A leucine on a short helix lies at the heart of this site on the STAS/SEC14 domain-containing protein from Flavobacteriaceae, with glutamates on either side and a serine-rich loop nearby. All structures and binding outcomes described here were computed, not measured.

Target sequence: MKVVESSLFTHVVSSYSIVNGTVYFFENYYILEMTEGANVTFDNSRDLLELVNKHYGENQQFGIISNRVNSYSSNILDSDKFILHHKNAVGKAVVTYSKNSSINFELESHFCKLNKKEFNSLYEAIHWIEDLLNINRKTAV

Starting 63-residue minibinder: NKKDKVKEIMKLFKEFLEHKKKGVDFEKFKGGDYQAYNMFKQLLEKYTPEEIKKILEEILEKL

In silico complex, binder last:
């Protein structure tokens, strides 16, 4: 389910067209939808990284949601570079809609150290991200 | 389950290596196998095929 086809769309703070797709910013997380056939790298994701820094800065914790409604490739050896620009990310939820996407997620997850979890529902992914944000706030008290 | 997914990845890697020996152009592949093959191509920039096999076997043993 795309964000624009969901009840979530009325709660989007801002959205942007980026080189590799669309990003939807919420108060405490963003949802990313790549275009079909994109080849995502660190070098071609600068527009996303600038927007993330603009919206959350250096001090706000946030969640990452990758809504994989389309097929695309990414450079899995770039994960360390992405992590350096996501130091305040509490986790990354990945929503898959096919067996092949789920297998591909499993392969890539072994090369990424960020707290990641797979889901088949956008709403379950959001719930998990919100729980992580609450857990982190609870442990900081 | 994660064990079944890792076993499928190992199967896909064997198929990828077989296609590579035959000189298949991986840039022409589309769909799910394309995504896995592209990741294997990326991993071969850093690792040998023997190293990748060992990494996958160690992951499976820990699950």
């Amino acid at each position: 389910m795309k964000v624009v086809e969901s009840s979530l769309f009325t709660h989007v703070v801002s959205s942007y067209s980026i080189v590799n797709g669309t990003v939807y910013f919420f108060e405490n997380y963003y949802i990313l939808e790549m275009t079909e056939g994109a080849n995502v790298t660190f070098d071609n994701s600068r527009d996303l990284l600038e927007l993330v820094n603009k919206h959350y800065g250096e001090n706000q914790q946030f969640g990452i949601i990758s809504n994989r409604v389309n097929s695309y490739s990414s450079n899995i050896l770039d994960s360390d570079k992405f992590i350096l620009h996501h130091k305040n990310a509490v986790g990354k939820a990945v929503v898959t809609y096919s067996k092949n996407s789920s297998i591909n997620f499993e392969l890539e997850s072994h090369f990424c150290k960020l707290n990641k979890k797979e889901f088949n529902s956008l709403y379950e992914a959001i719930h998990w991200i919100e729980d992580l944000l609450n857990i982190n706030r609870k442990t900081a008290v | 389950n994660k064990k079944d997914k890792v076993k499928e990845i190992m199967k896909l890697f064997k198929e990828f290596l077989e296609h590579k020996k035959k000189g298949v152009d991986f840039e022409k592949f589309k769909g799910g196998d394309y995504q896995a093959y592209n990741m294997f191509k990326q991993l071969l920039e850093k690792y040998t095929p023997e190293e990748i096999k060992k990494i996958l076997e160690e992951i499976l043993e820990k699950l």

In the starting model, the binder's Ile9, Met39 and Phe40 converged on that leucine, the target's Leu107. Binder helix 1 lay along the target helix, helix 2 reached across to the stretch from Tyr72 to Leu77, and helix 3 touched His110. Each variant was built on, and compared with, the best design up to that point, called the template.

## Variant 1

Gln35His and Asn38Leu in helix 2, with Ile59Met in helix 3, outperformed the starting design in silico. Gln35 had hydrogen-bonded to the target's Asn104 and Tyr72 backbone, whereas the histidine ring lay against Ser71, Tyr72 and Ser73. Leu38 gave up a hydrogen bond to Ser73 and only grazed it. Met59 kept the contact with the target's His110, while the binder's Tyr47 and Ile55 came to rest on Phe111 and His110, respectively. Broader packing may have outweighed the lost hydrogen bonds, though no single substitution could be credited. This design became the template.

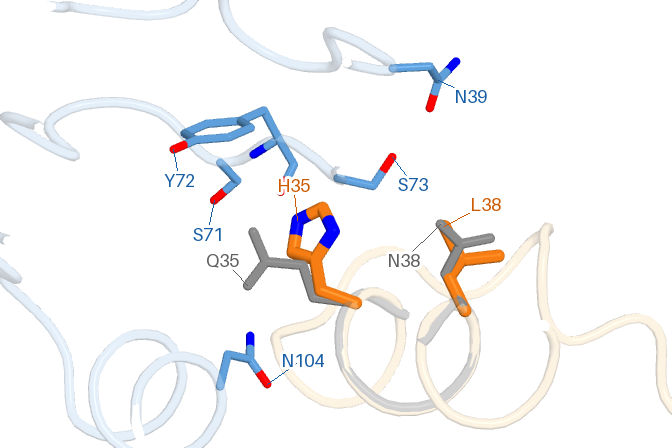
Gln35His and Asn38Leu near the target's Ser71, Tyr72, Ser73 and Asn104, with old side chains in gray, new ones in orange and target residues in blue. Only one of the repeated predictions is pictured each time, with dashes for its possible hydrogen bonds; the text counts only contacts that most of the models share.

## Variant 2

Lys2Met, Lys5Ser and Ile9Leu, all in helix 1, were predicted to destabilize the complex. Lys5 had formed a hydrogen bond to the target's Ser102 and a salt bridge with Glu118, and the much shorter serine made neither. Met2 still touched the target's Glu106, while Leu9 lost it but kept Ile103 and Leu107. Removing positive charge beside these glutamates was a plausible cost. The template was kept.

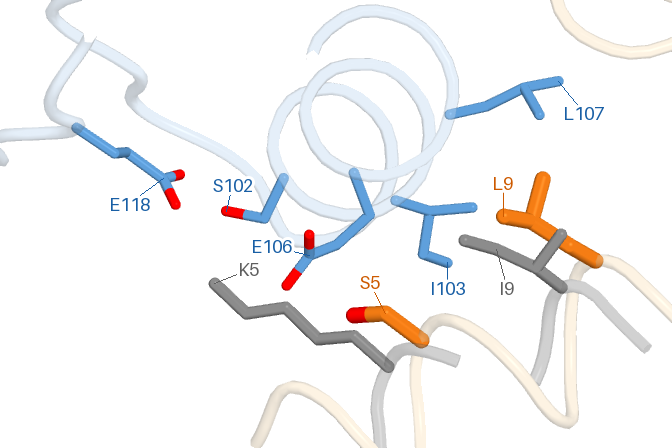
Lys5Ser and Ile9Leu beside the target's Ser102, Ile103, Glu106, Leu107 and Glu118.

## Variant 3

With Lys5Ser in helix 1 and His35Phe and Leu43Tyr in helix 2, the design underperformed the template by a wide margin in silico and was dropped. No reliable bound arrangement emerged, so the new contacts could not be read. The substitutions removed the binder's partner for Glu118, put a nonpolar ring against the target's polar loop, and added bulk where Leu43 had fitted against Ile76 and Phe111. Any of these could have contributed.

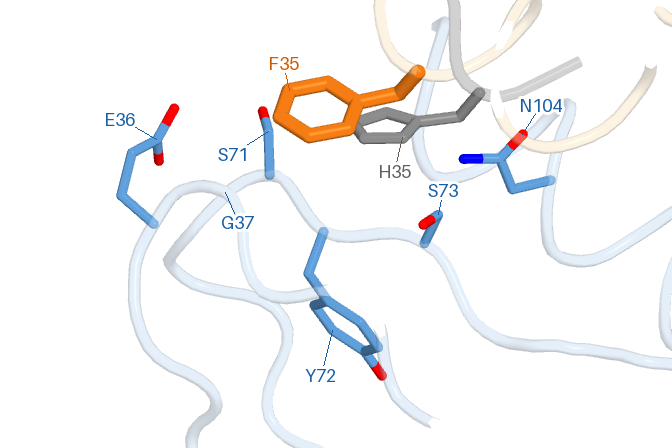
His35Phe with the target's Ser71, Tyr72, Ser73 and Asn104.

## Variant 4

Lys14Ser in helix 1 and Leu63Ala at the C-terminus were together predicted to stabilize the complex. Neither position touched the target consistently, before or after, so the contacts did not explain the gain. Both substitutions were carried into the new template.

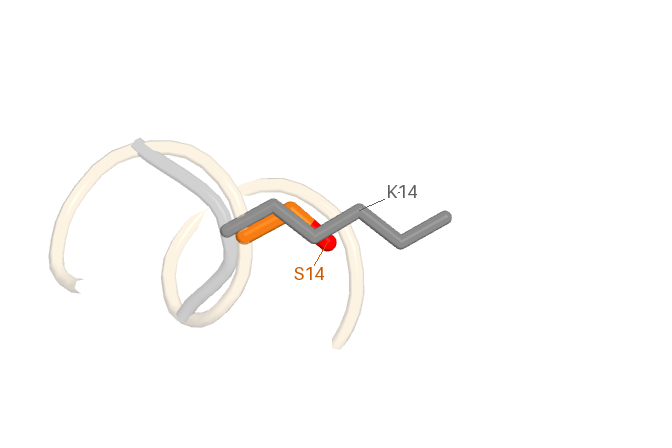
Lys14Ser, with no target residue close enough to be drawn.

## Variant 5

The helix 2 pair Gln42Asp and Leu43Phe was predicted to destabilize the complex severely. Gln42 had hydrogen-bonded to the backbone of the target's Ile76, but aspartate, shorter and lacking an amide donor, only rested on Asn75. Phe43 added the target's Leu77 and Leu107 to its neighbors, while the binder's Met39, Phe40 and Tyr47 lost their hold on Ile76, Leu107 and Phe111, respectively. The larger ring may have displaced the surrounding packing. The template stayed unchanged.

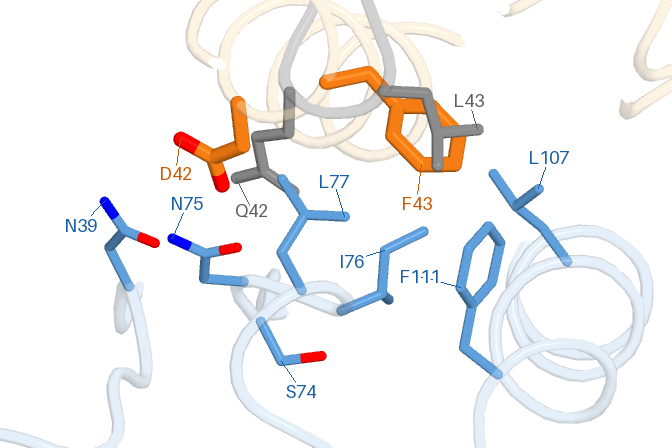
Leu43Phe and Gln42Asp among the target's Asn75, Ile76, Leu77, Leu107 and Phe111.

## Variant 6

Glu8Ile and Leu12Met, a turn apart on helix 1, performed on a par with the template in silico. Isoleucine lay against the target's Ile103 as glutamate had, and methionine brushed it as lightly as leucine had. A more hydrophobic partner for Ile103 thus brought no evident benefit, and neither substitution was retained.

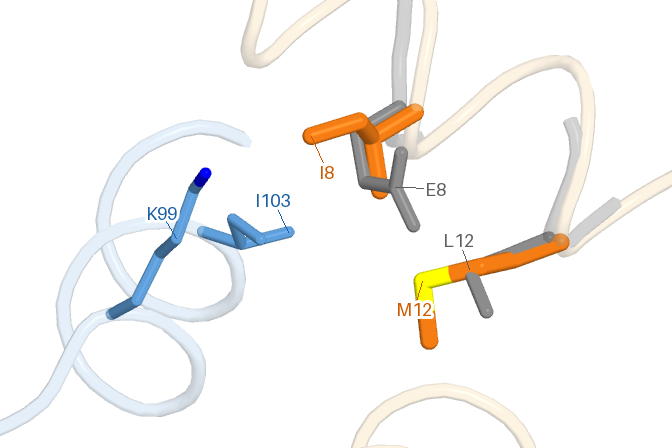
Glu8Ile and Leu12Met near the target's Lys99 and Ile103.

## Variant 7

A variant combining Leu12Met, Glu45Asp and Met59Phe, one in each helix, underperformed in silico. Met12 again only skimmed the target's Ile103, and Asp45 lost a marginal contact with Leu77. Phe59 reached Phe111 as well as His110, but the binder's Ile55 came away from His110. Since Leu12Met had been tolerated in variant 6, suspicion fell on the other two, with the rigid ring perhaps crowding helix 3. The template was kept.

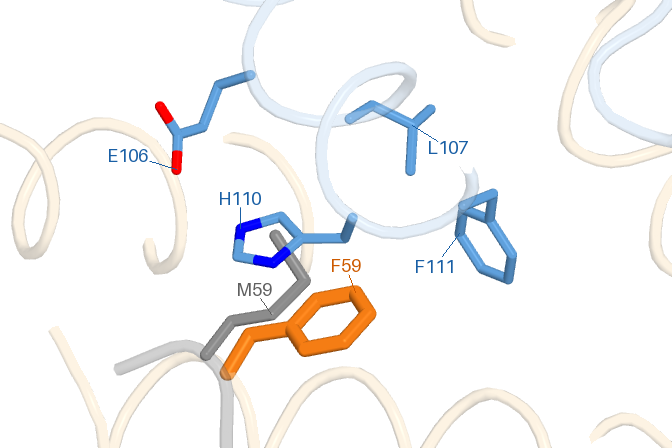
Met59Phe beside the target's Glu106, Leu107, His110 and Phe111.

## Variant 8

Glu8Ile in helix 1 with Phe40Ile in helix 2 left the predicted stability of the complex about the same. Ile8 again met the target's Ile103. The smaller Ile40 no longer reached Leu107, and the binder's Lys5 gained a salt bridge with Glu106. Either the Phe40 contact mattered little or its loss was offset. The pair was not adopted.

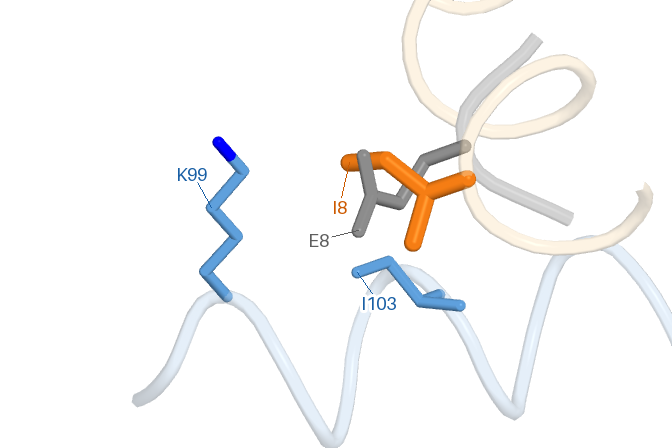
Glu8Ile next to the target's Lys99 and Ile103.

## Variant 9

Leu38Phe in helix 2, Tyr47Arg in the following loop and Met59Leu in helix 3 underperformed heavily in silico. Phe38 sat more firmly on the target's Ser73, but the binder's His35 lost Tyr72. Arginine scarcely reached the target's Phe111, where tyrosine had packed, and Leu59 stayed on His110. Replacing an aromatic neighbor of Phe111 with a charged one may have hurt, although the three effects could not be separated. None was carried forward.

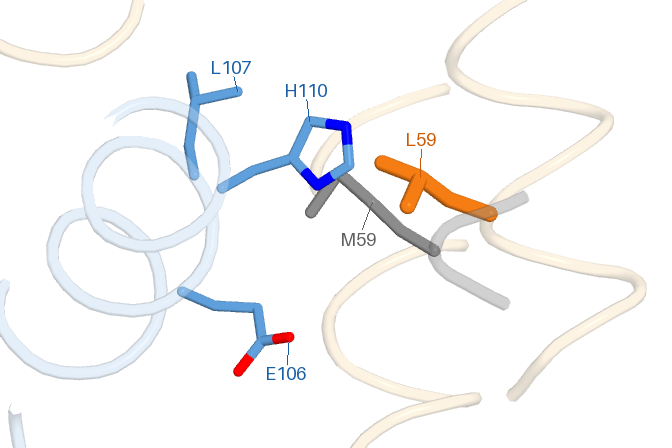
Met59Leu with the target's Glu106, Leu107 and His110.

## Variant 10

Lys5Tyr, Glu45Ile and Ile55Leu, in helices 1, 2 and 3, were predicted to make the complex less stable. Tyr5 spread over the target's Lys99, Ser102, Ile103 and Glu106, but lacked lysine's hydrogen bond to Ser102 and salt bridge with Glu118. Ile45 remained at the fringe of Leu77, and Leu55 preserved the packing on His110 and Phe111. Extra surface at position 5 apparently did not make up for the polar links, and the template stood.

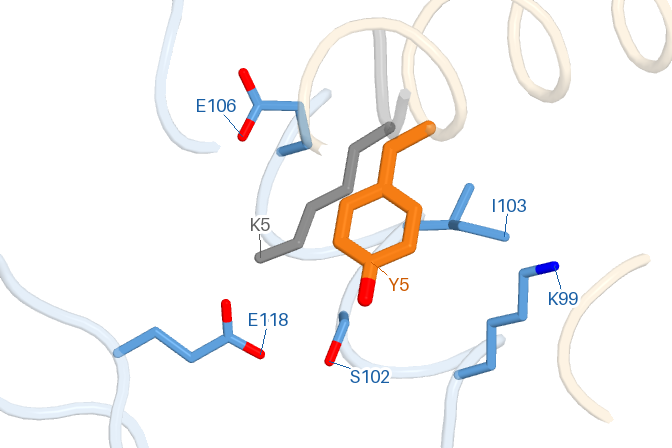
Lys5Tyr among the target's Lys99, Ser102, Ile103, Glu106 and Glu118.

## Variant 11

Asp33Ser alone, at the start of helix 2, outperformed the template in silico. Neither side chain made a lasting contact with the target, but the backbone of the adjacent binder residue Gly32 gained a hydrogen bond to the target's Asn100. Serine may have let the loop leading into the helix settle closer. This design became the template.

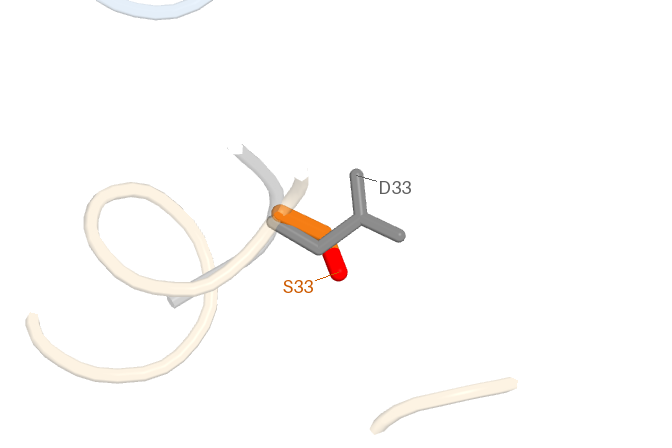
Asp33Ser, with no target residue near enough to be shown.

## Variant 12

For Leu43Phe in helix 2 with Met59Gly in helix 3, the prediction was a strongly destabilized complex. Phe43 added the target's Leu107 to Ile76 and Phe111, but the hydrogen bond from the binder's Gly32 to Asn100 disappeared. Glycine, which has no side chain and tends to weaken helices, left little contact with His110, although the binder's Leu56 moved against it. As in variants 3 and 5, a ring at position 43 accompanied a large loss. The variant was discarded.

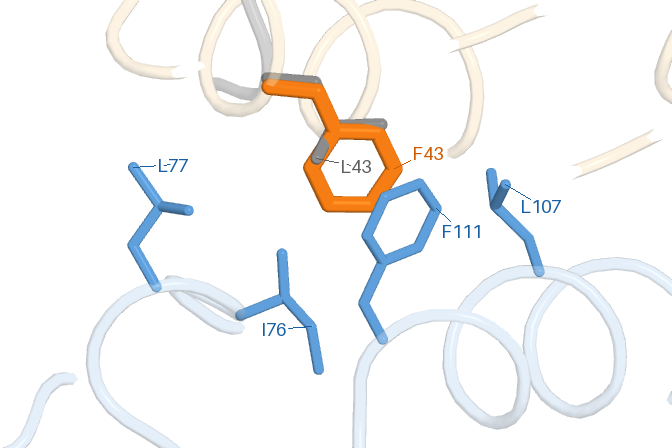
Leu43Phe facing the target's Ile76, Leu77, Leu107 and Phe111.

## Variant 13

Asn1Ser at the N-terminus and Ile9Leu in helix 1 roughly matched the template in silico. Position 1 stayed clear of the target, and leucine covered the same Ile103, Glu106 and Leu107 as its isomer. The binder's Leu43 and Met59 also reached Leu107, to no evident advantage, so the template was retained.

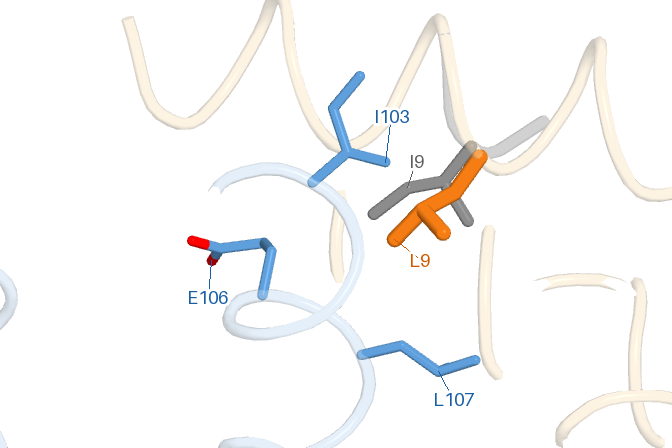
Ile9Leu against the target's Ile103, Glu106 and Leu107.

## Variant 14

Lys5Val, Phe40Thr and Ile55Gln, one per helix, underperformed sharply in silico. Valine packed on the target's Ser102, Ile103 and Glu106 without lysine's polar bonds, and the binder's Lys2 also lost a salt bridge with Glu106. Thr40 fell short of the target's Leu107, while Gln55 kept its packing and added a hydrogen bond to His110. That bond evidently could not offset the losses, and the substitutions were set aside.

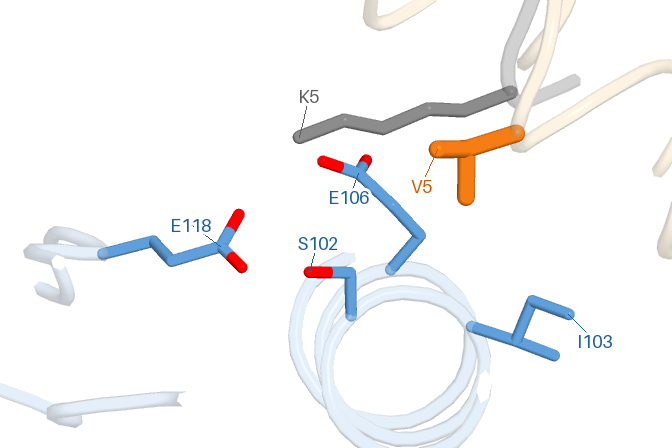
Lys5Val near the target's Ser102, Ile103, Glu106 and Glu118.

## Variant 15

On its own, Ile9Leu was predicted neither to stabilize nor to destabilize the complex appreciably. This helix 1 position again contacted the target's Ile103, Glu106 and Leu107, so either isomer seemed to suit the patch. That suggested the lysine substitutions were behind the loss in variant 2. The template kept Ile9.

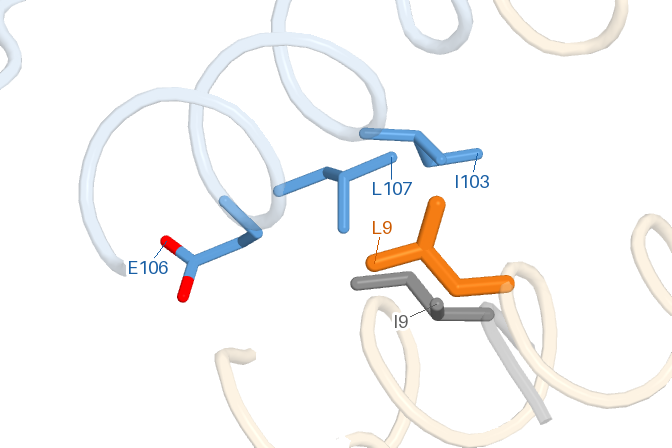
Ile9Leu alongside the target's Ile103, Glu106 and Leu107.

## Variant 16

Lys5Val and Ile9Met in helix 1, with Met59Leu in helix 3, were predicted to destabilize the complex greatly. Val5 lost the Ser102 hydrogen bond, the Glu118 salt bridge and the contact with Glu106 on the target. Met9 kept isoleucine's partners, and Leu59 touched Leu107 as well as His110. Added nonpolar contact again seemed a poor exchange for the lysine, though Met59Leu had also featured in variant 9 and may have shared the blame. The template was unchanged.

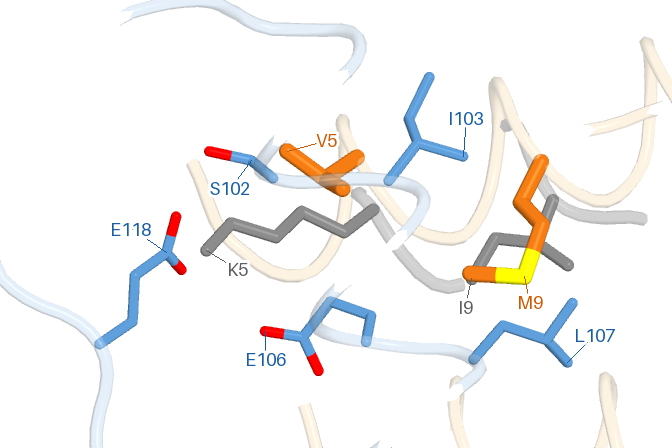
Lys5Val and Ile9Met with the target's Ser102, Ile103, Glu106, Leu107 and Glu118.

## The resulting design and the target's preferences

The best design was variant 11, which carried Lys14Ser, Asp33Ser, Gln35His, Asn38Leu, Ile59Met and Leu63Ala. It far outperformed the starting design in silico, and its interface was modelled with confidence.

Final sequence: NKKDKVKEIMKLFSEFLEHKKKGVDFEKFKGGSYHAYLMFKQLLEKYTPEEIKKILEEMLEKA

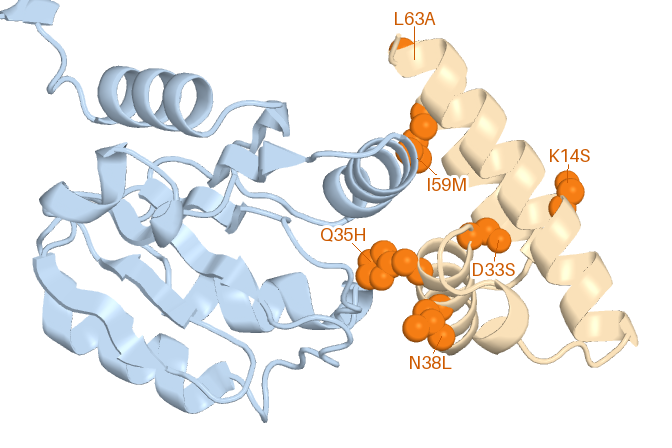
The final complex, with the target in pale blue, the binder in pale orange and side chains that differ from the start as orange spheres.

The predictions favored a hydrophobic center with polar anchors around it. At the center, binder position 9 accepted isoleucine or leucine against the target's Ile103 and Leu107, Met39 spanned Ile76 and Leu107, and Leu43 fitted against Ile76 and Phe111. The binder's Tyr47, Ile55 and Met59 covered the target's His110 and Phe111.

At the edges, the favored designs had Lys2 and Lys5 facing the target's Glu106 and Glu118, His35 and Gln42 hydrogen-bonding to the backbone between Tyr72 and Ile76, and Ser33 beside the Gly32 link to Asn100. Binder positions 8 and 12 appeared tolerant, as did isoleucine at 40.

The predictions disfavored every variant that replaced Lys5, put an aromatic ring at 43 or exchanged Met59, along with those carrying aspartate at 42 or arginine at 47. These changes always came with others, so their individual costs remained inferences. Across them, extra packing was not enough when charge pairing, backbone hydrogen bonds or the fit of neighboring side chains was given up.